Interviewer: The starting design is a nanobody against a DUF433 domain-containing protein from Acidobacteriota.

Target: MASLDWTQCPAVESVPGKRSGAWVFRDTRTPVSVVFENLEAGATISEVMEWFHLSHEQVTAVLEFAARSLDAPPGMQAPALAVDAHTLR

Starting binder: QVQLVESGGGVVQPGRSLRLSCAASGFALEYYITGWYRQAPGKQRELVAYILPGGSSTRYADSVKGRFTISRDNSKNTMYLQMNSLKPEDTAVYYCARISVKYDGRNYWGQGTQVTVSS

Backbone model:
């Protein structure tokens, strides 16, 4: 979704040259969108984890991030508190 | 945009083989449940075989088990149905699809390819 700032989600990354910079799960080539599309089509979280070799933590991180982002007012997306400079290096 | 294009249909005698191809574009086959359906005249479209994302797990209708093999070539983004020992009851239009488990009618479909098995 174009309105989500995925730079604030530590479980994902966008790397030039990997899937043309699409958001993927960190250290994988699996697009984040594939998880959402398969869940929408009726796959379970367990199936998605097995098919794409993702941990429960990886899948729930993107779901939690999306839910948290929707609670923010439109056009004003609060940075994650974990974006504290001394915790991120 | 999601597109699926079938090829390889034709008229064959009973006992012969055909291989159907399904070229996909707009999505990578390996990330979705995909498979083959068929529709004989006057009958409902039925699932023939499917392959799961991420692996080679496959499933077949009882009427084709042991005769048909579904496969996928991820590098060509193409899915295949090898149909051996064809019978007249296999006569149908065959469709490849990206399959929605929960949504009746939400599959993405190809245009279909005719397979006719007759002496």
């Amino acid at each position: 979704m174009a309105s989500l700032d995925w730079t604030q989600c530590p479980a994902v990354e966008s790397v030039p040259g990997k899937r043309s910079g699409a958001w993927v799960f960190r250290d994988t080539r699996t697009p984040v969108s594939v998880v959402f599309e398969n869940l929408e089509a009726g796959a379970t979280i367990s199936e998605v984890m097995e098919w794409f070799h993702l941990s429960h933590e990886q899948v729930t991180a993107v779901l939690e991030f999306a839910a948290r982002s929707l609670d923010a007012p439109p056009g004003m997306q609060a940075p994650a508190l974990a974006v504290d400079a001394h915790t991120l290096r | 945009q999601v597109q699926l294009v079938e090829s390889g249909g034709g008229v064959v005698q009973p006992g012969r083989s055909l291989r159907l191809s399904c070229a996909a574009s707009g999505f990578a086959l390996e990330y979705y449940i995909t498979g083959w359906y068929r529709q004989a005249p006057g009958k409902q479209r039925e699932l023939v075989a499917y392959i799961l994302p991420g692996g080679s797990s496959t499933r077949y209708a009882d009427s084709v088990k042991g005769r048909f093999t579904i496969s996928r070539d991820n590098s060509k983004n193409t899915m295949y149905l090898q149909m051996n020992s064809l019978k007249p009851e296999d006569t149908a239009v065959y469709y490849c699809a990206r399959i929605s488990v929960k949504y009746d009618g939400r599959n993405y479909w190809g245009q279909g390819t005719q397979v006719t098995v007759s002496s």

How does it sit?

Designer: All three binding loops take part. Numbering each chain sequentially, CDR1 meets the target around Arg19, Val34, Glu37 and Asn38. CDR2 rests against target Trp51 and Phe52, and CDR3 runs along target Glu40, Ala41 and Gly42. Every structure and effect on binding here comes from computation rather than experiment.

Interviewer: Binder Tyr32 lies against target Val34 and Glu37, hydrogen bonding to the latter. Binding after Tyr32 to Ala?

Designer: Predicted to be far down. The model cannot place this design with confidence. Alanine has neither the ring nor the hydroxyl, which probably explains the loss.

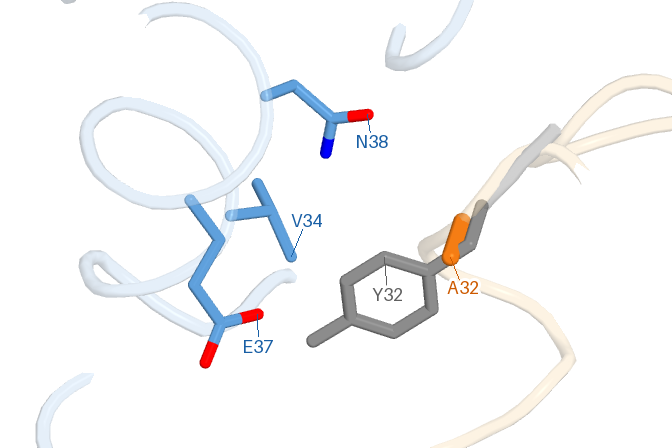
Binder Tyr32 to Ala, with the old side chain gray, the new one orange, and target Val34, Glu37 and Asn38 blue. Only one of the repeated predictions is pictured each time, with dashes for its possible hydrogen bonds; the text goes by what most predictions agree on, which may be fewer bonds.

Interviewer: Binder Ser100 just grazes target Ala41. Is binding impaired by Ser100 to Arg?

Designer: No, predicted binding is preserved, though the mutation isn't kept. Arginine contacts Ala41 and forms a salt bridge with target Glu40, while binder Arg106 loses its own bridge there. One charge pair seems simply to replace another.

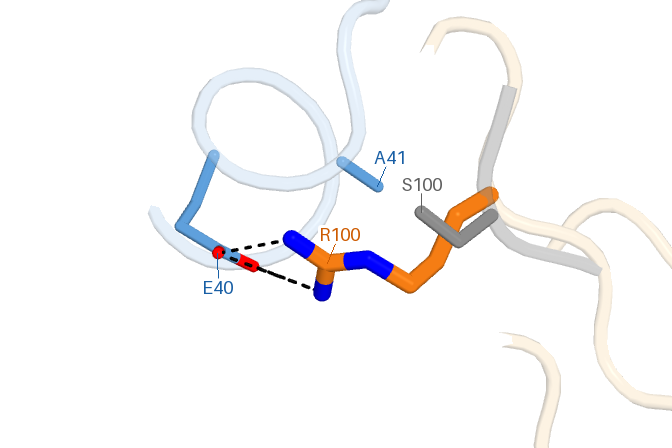
Binder Ser100 to Arg, with target Glu40 and Ala41.

Interviewer: Binder Leu52 rests on target Trp51. Does Leu52 to Gly loosen the binder's hold?

Designer: Yes, the computed hold is greatly reduced, and no reliable arrangement emerges. Glycine removes the hydrophobic side chain that covered part of the tryptophan, and may also make the loop floppier.

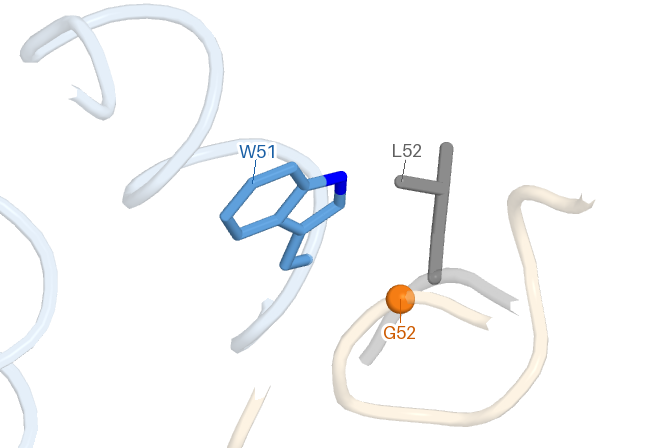
Binder Leu52 to Gly, with target Trp51.

Interviewer: Back to binder Tyr32, beside target Val34 and Glu37. Binding after Tyr32 to Lys?

Designer: Sharply down in the prediction, with no dependable placement. Lysine could in principle pair with Glu37, but a flexible, charged chain apparently cannot stand in for tyrosine's flat ring and hydroxyl.

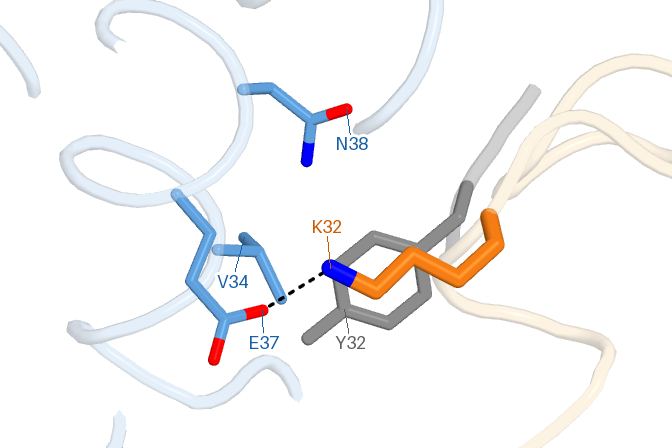
Binder Tyr32 to Lys, with target Val34, Glu37 and Asn38.

Interviewer: Binder Val101 touches target Gly42 and shares a backbone hydrogen bond with target Ala41. Is binding impaired by Val101 to Arg?

Designer: Not at all; predicted binding is greatly enhanced, and this becomes the working design. Arginine keeps both contacts and adds a salt bridge to target Glu47. That charge pair likely outweighs the backbone bond to Ala41 that binder Lys102 loses.

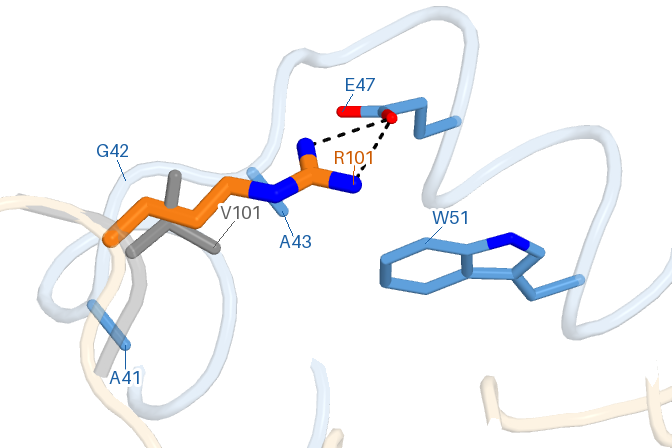
Binder Val101 to Arg, with target Ala41, Gly42 and Glu47.

Interviewer: Binder Arg98 only brushes target Glu37. Does Arg98 to Tyr weaken the hold?

Designer: Yes, the modelled hold is reduced. Tyrosine skims target Glu37 and Ala41, and binder Lys102 gains contact with target Glu40. Losing a positive charge near these glutamates may cost more than those contacts return.

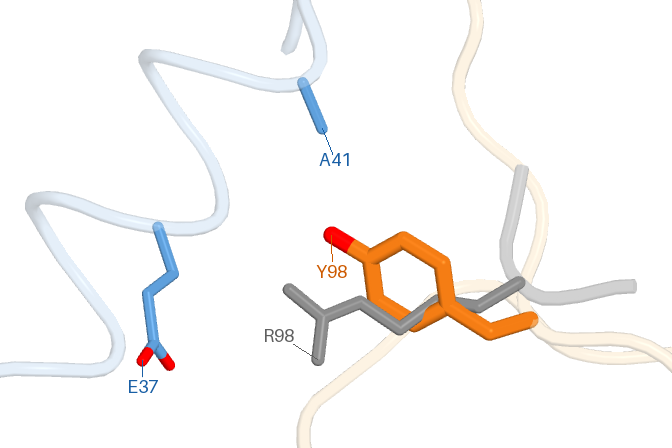
Binder Arg98 to Tyr, with target Glu37 and Ala41.

Interviewer: Take that same arginine at the edge of target Glu37. Binding after Arg98 to Asn?

Designer: Far down, by prediction, and the binder's position becomes uncertain. So light a contact doesn't explain so large a drop. Both replacements remove the charge, and arginine may also support the shape of CDR3.

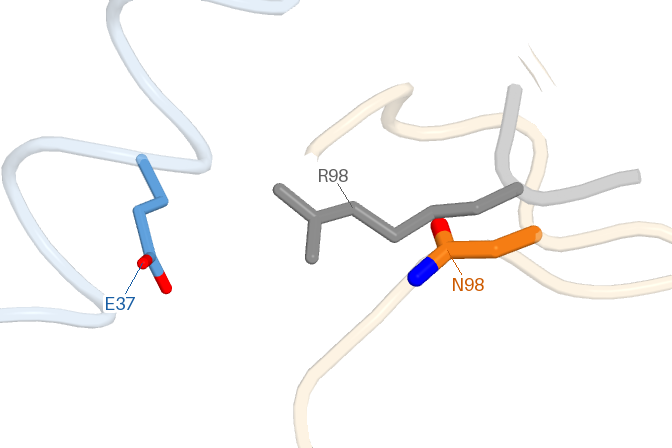
Binder Arg98 to Asn, with target Glu37.

Interviewer: Binder Pro53 sits against target Trp51 and Phe52. Is binding impaired by Pro53 to Leu?

Designer: Yes, severely in the model, which finds no convincing complex. Leucine is hydrophobic too, so these aromatic rings probably need something more specific, such as proline's compact shape or its constrained backbone.

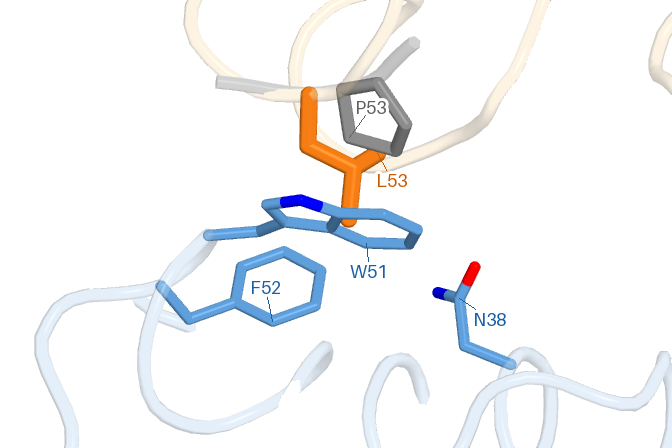
Binder Pro53 to Leu, with target Asn38, Trp51 and Phe52.

Interviewer: Binder Arg101 bonds to the backbone of target Ala41, touches Gly42 and pairs with Glu47. Does Arg101 to Pro reduce the hold?

Designer: Yes, the predicted hold is weaker. Proline lies against target Ala41, Gly42 and Ala43, and binder Tyr103 reaches Ala41, but binder Ser100 and Lys102 lose contacts. Proline has no charge for the salt bridge and no backbone NH to donate, which plausibly accounts for the decline.

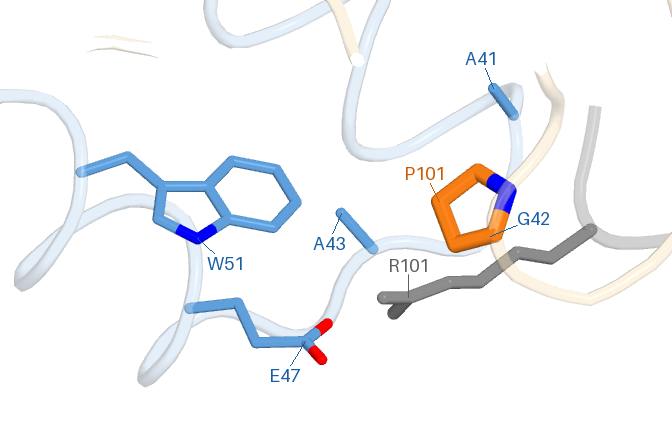
Binder Arg101 to Pro, with target Ala41, Gly42, Ala43 and Glu47.

Interviewer: Binder Ile99 hardly reaches target Ala41. Binding after Ile99 to Leu?

Designer: Down, as computed. Leucine makes no consistent target contact, binder Ser100 leaves Ala41, and binder Arg106 loses its bridge to target Glu40. The different branching may shift the loop, so that the neighbors bear the cost.

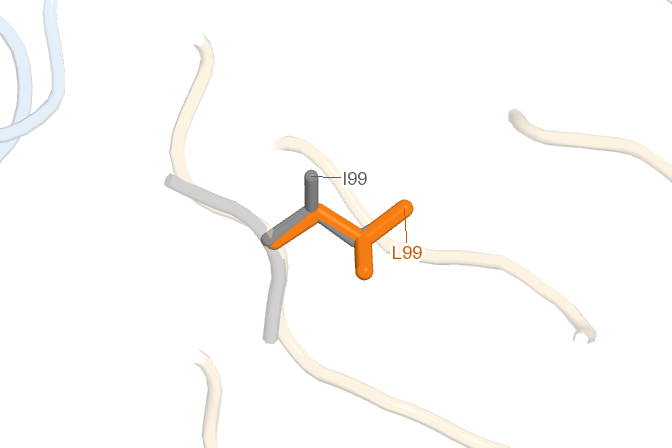
Binder Ile99 to Leu, with no target residue near enough to draw.

Interviewer: Return to binder Pro53, against target Trp51 and Phe52. Is binding impaired by Pro53 to Trp?

Designer: Yes, predicted binding is badly impaired, with no trustworthy pose. Aromatic rings can stack, but this bulky one probably fits poorly where proline sat, and the backbone loses its constraint.

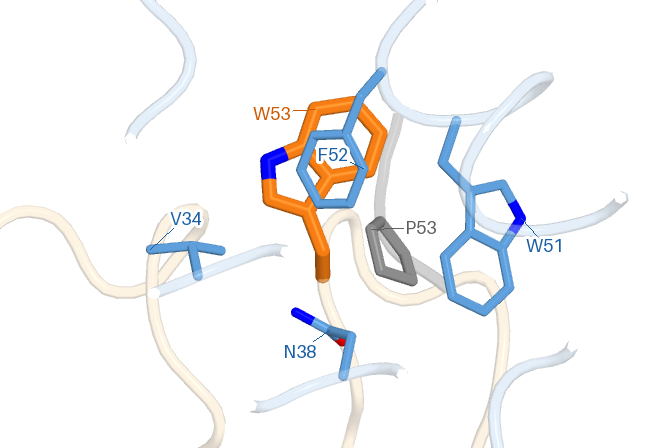
Binder Pro53 to Trp, with target Val34, Asn38, Trp51 and Phe52.

Interviewer: The working design still has Arg101 engaging target Ala41, Gly42 and Glu47. Does Arg101 to Leu loosen the hold?

Designer: Yes, the expected hold is much reduced. Leucine only grazes Ala41, with neither salt bridge nor backbone bond. Binder Lys102 also loses its Ala41 contact and a hydrogen bond to the backbone of target Glu40. Hydrophobic bulk seems a poor substitute for charge here.

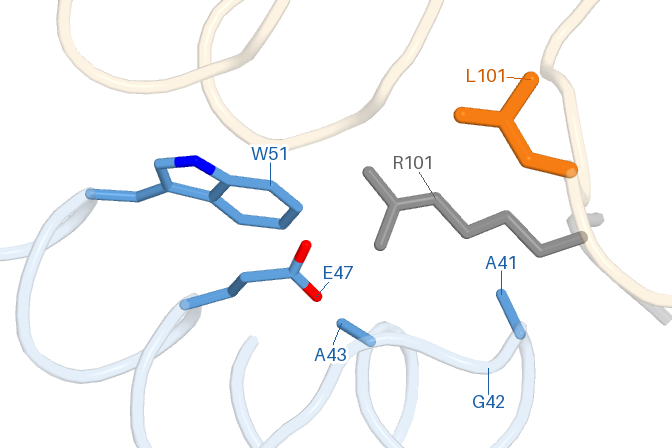
Binder Arg101 to Leu, with target Ala41, Gly42 and Glu47.

Interviewer: Binder Ala28, in CDR1, has no lasting contact with the target. Binding after Ala28 to Leu?

Designer: Up in the prediction, so Leu28 joins Arg101 in the working design. Leucine brushes target Arg19, and binder Lys102 gains contact with target Gly42. The longer side chain may extend the interface's rim, though such light contact is only a partial explanation.

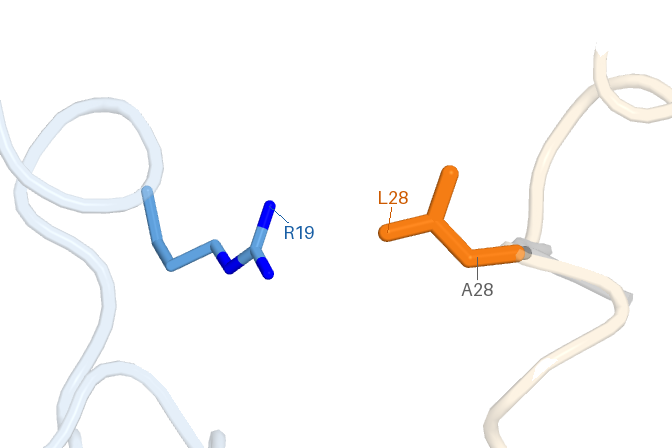
Binder Ala28 to Leu, with target Arg19.

Interviewer: Binder Tyr31 lies against target Arg19, Pro31, Val34 and Phe52. It hydrogen bonds to Arg19 and, through its backbone, to target Asn38. Is binding impaired by Tyr31 to Phe?

Designer: No, it's preserved in the model, and the working design is unchanged. Phenylalanine keeps those contacts except the hydrogen bond to Arg19, while binder Ser100 slips off target Ala41. The hydroxyl appears dispensable.

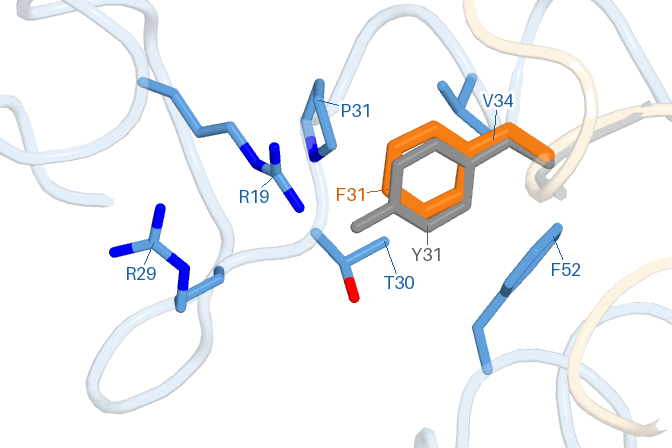
Binder Tyr31 to Phe, with target Arg19, Pro31, Val34 and Phe52.

Interviewer: At binder Pro53, beside target Trp51 and Phe52, does Pro53 to Thr reduce the hold?

Designer: Yes, the computed hold falls steeply, and the binder has no clear placement. Threonine is close to proline in size, so crowding alone is unlikely to explain all three replacements. The ring itself, and the turn it imposes, probably matter.

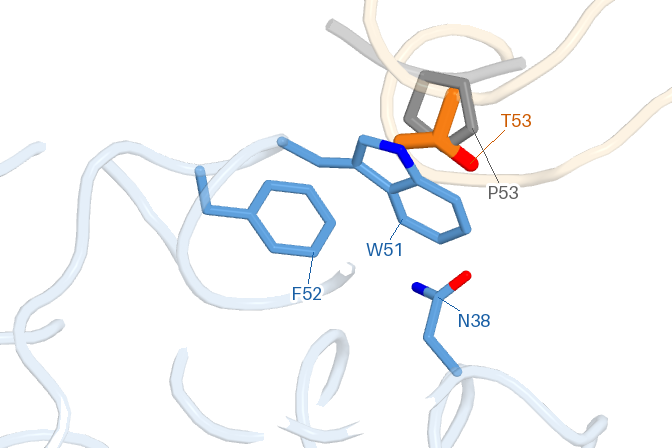
Binder Pro53 to Thr, with target Asn38, Trp51 and Phe52.

Interviewer: Next door, binder Gly54 makes glancing contact with target Trp51. Binding after Gly54 to Lys?

Designer: Predicted to be flat, so glycine stays. Lysine leans on target Phe52, while binder Lys102 loses contact with target Gly42. There seems to be room for a side chain, without a net benefit from this one.

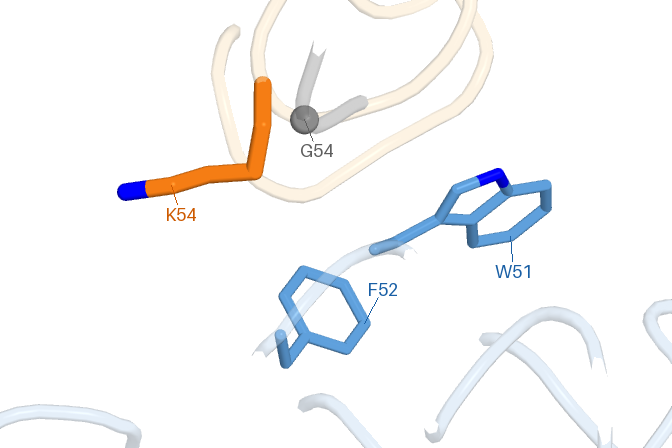
Binder Gly54 to Lys, with target Trp51 and Phe52.

Interviewer: In the working design, Ser100 rests on target Ala41. Is binding impaired by Ser100 to Asp?

Designer: No, modelled binding is about the same, and serine is retained. Aspartate keeps that contact but sits near the like charge of target Glu40. Elsewhere, binder Tyr31 gains a hydrogen bond to the backbone of target Arg29. Any repulsion is apparently small or offset.

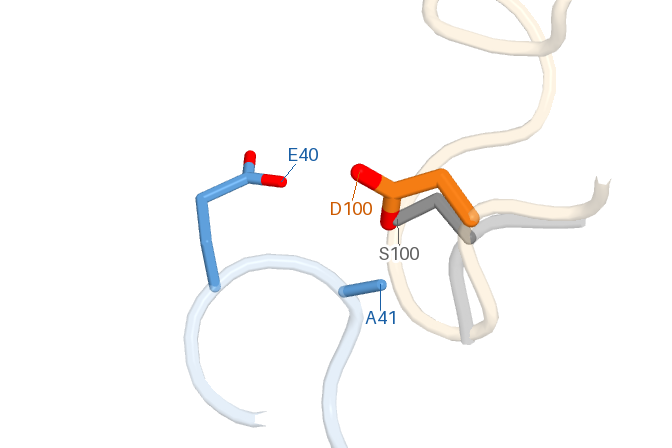
Binder Ser100 to Asp, with target Glu40 and Ala41.

Interviewer: Binder Arg101 still meets target Ala41, Gly42 and Glu47. With Leu28 now in the binder, does Arg101 to Leu weaken the hold?

Designer: Yes, the predicted hold is reduced, though less drastically than before. Leucine again just skims Ala41, giving up the salt bridge and backbone bond. This time its neighbors lose no contacts, which may soften the drop.

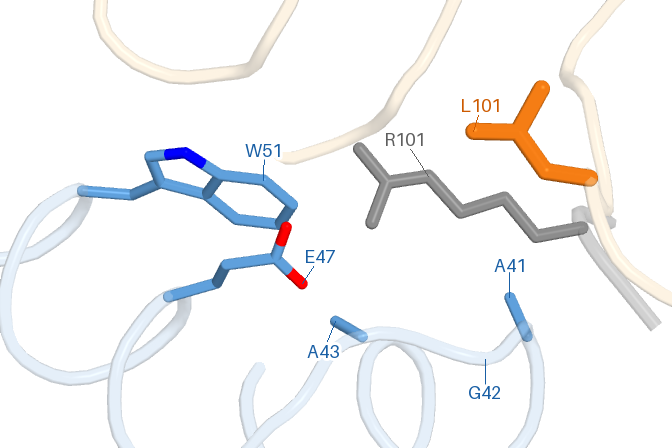
Binder Arg101 to Leu, with target Ala41, Gly42 and Glu47.

Interviewer: Binder Tyr31 has its ring among target Arg19, Pro31, Val34 and Phe52, with hydrogen bonds to Arg19 and Asn38. Binding after Tyr31 to Asp?

Designer: Up, as predicted, and the mutation is kept. Aspartate forms a salt bridge with Arg19, still touches Val34 and retains the backbone bond to Asn38. The charge pair seems worth more than the ring's broader contact.

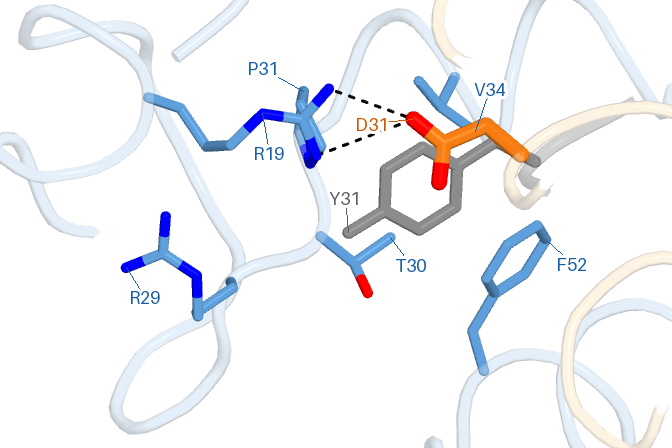
Binder Tyr31 to Asp, with target Arg19, Pro31, Val34 and Phe52.

Interviewer: Which design ranks best overall?

Designer: The one combining Ala28 to Leu, Tyr31 to Asp and Val101 to Arg. Its predicted binding is far better than the starting design's, and its interface is modelled with confidence.

Its sequence: QVQLVESGGGVVQPGRSLRLSCAASGFLLEDYITGWYRQAPGKQRELVAYILPGGSSTRYADSVKGRFTISRDNSKNTMYLQMNSLKPEDTAVYYCARISRKYDGRNYWGQGTQVTVSS

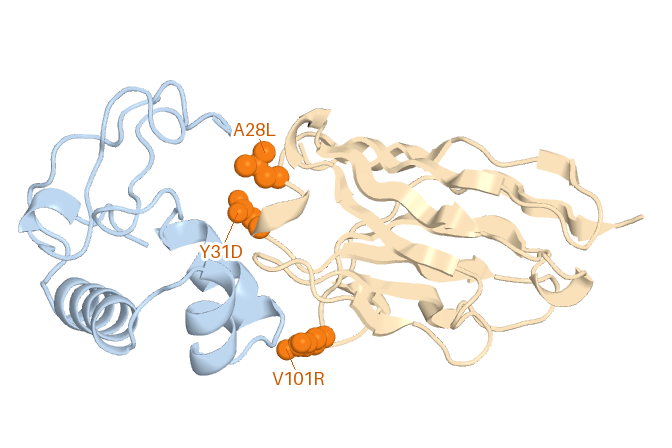
The final complex, with the target pale blue, the binder pale orange, and side chains that differ from the start as orange spheres.

Interviewer: What does this target want from a binder?

Designer: The predictions favor complementary charges in two places: arginine at binder position 101 for target Glu47, with its backbone bonded to Ala41, and aspartate at binder position 31 for target Arg19. Leucine at binder position 28 helps at the rim.

They also favor keeping binder Tyr32 against target Glu37, binder Leu52 on target Trp51, and binder Pro53 against Trp51 and Phe52. Binder Ile33 touches Trp51 too, and binder Arg106 pairs with target Glu40, though no mutation tests either directly.

Binder positions 100 and 54 tolerate the replacements tried, without gain. The predictions argue against replacing Pro53, stripping away Tyr32's ring or Leu52's side chain, and putting a hydrophobic residue at 101. They also favor leaving binder Arg98 and Ile99 alone: both hardly touch the target, yet they may position the loop that does.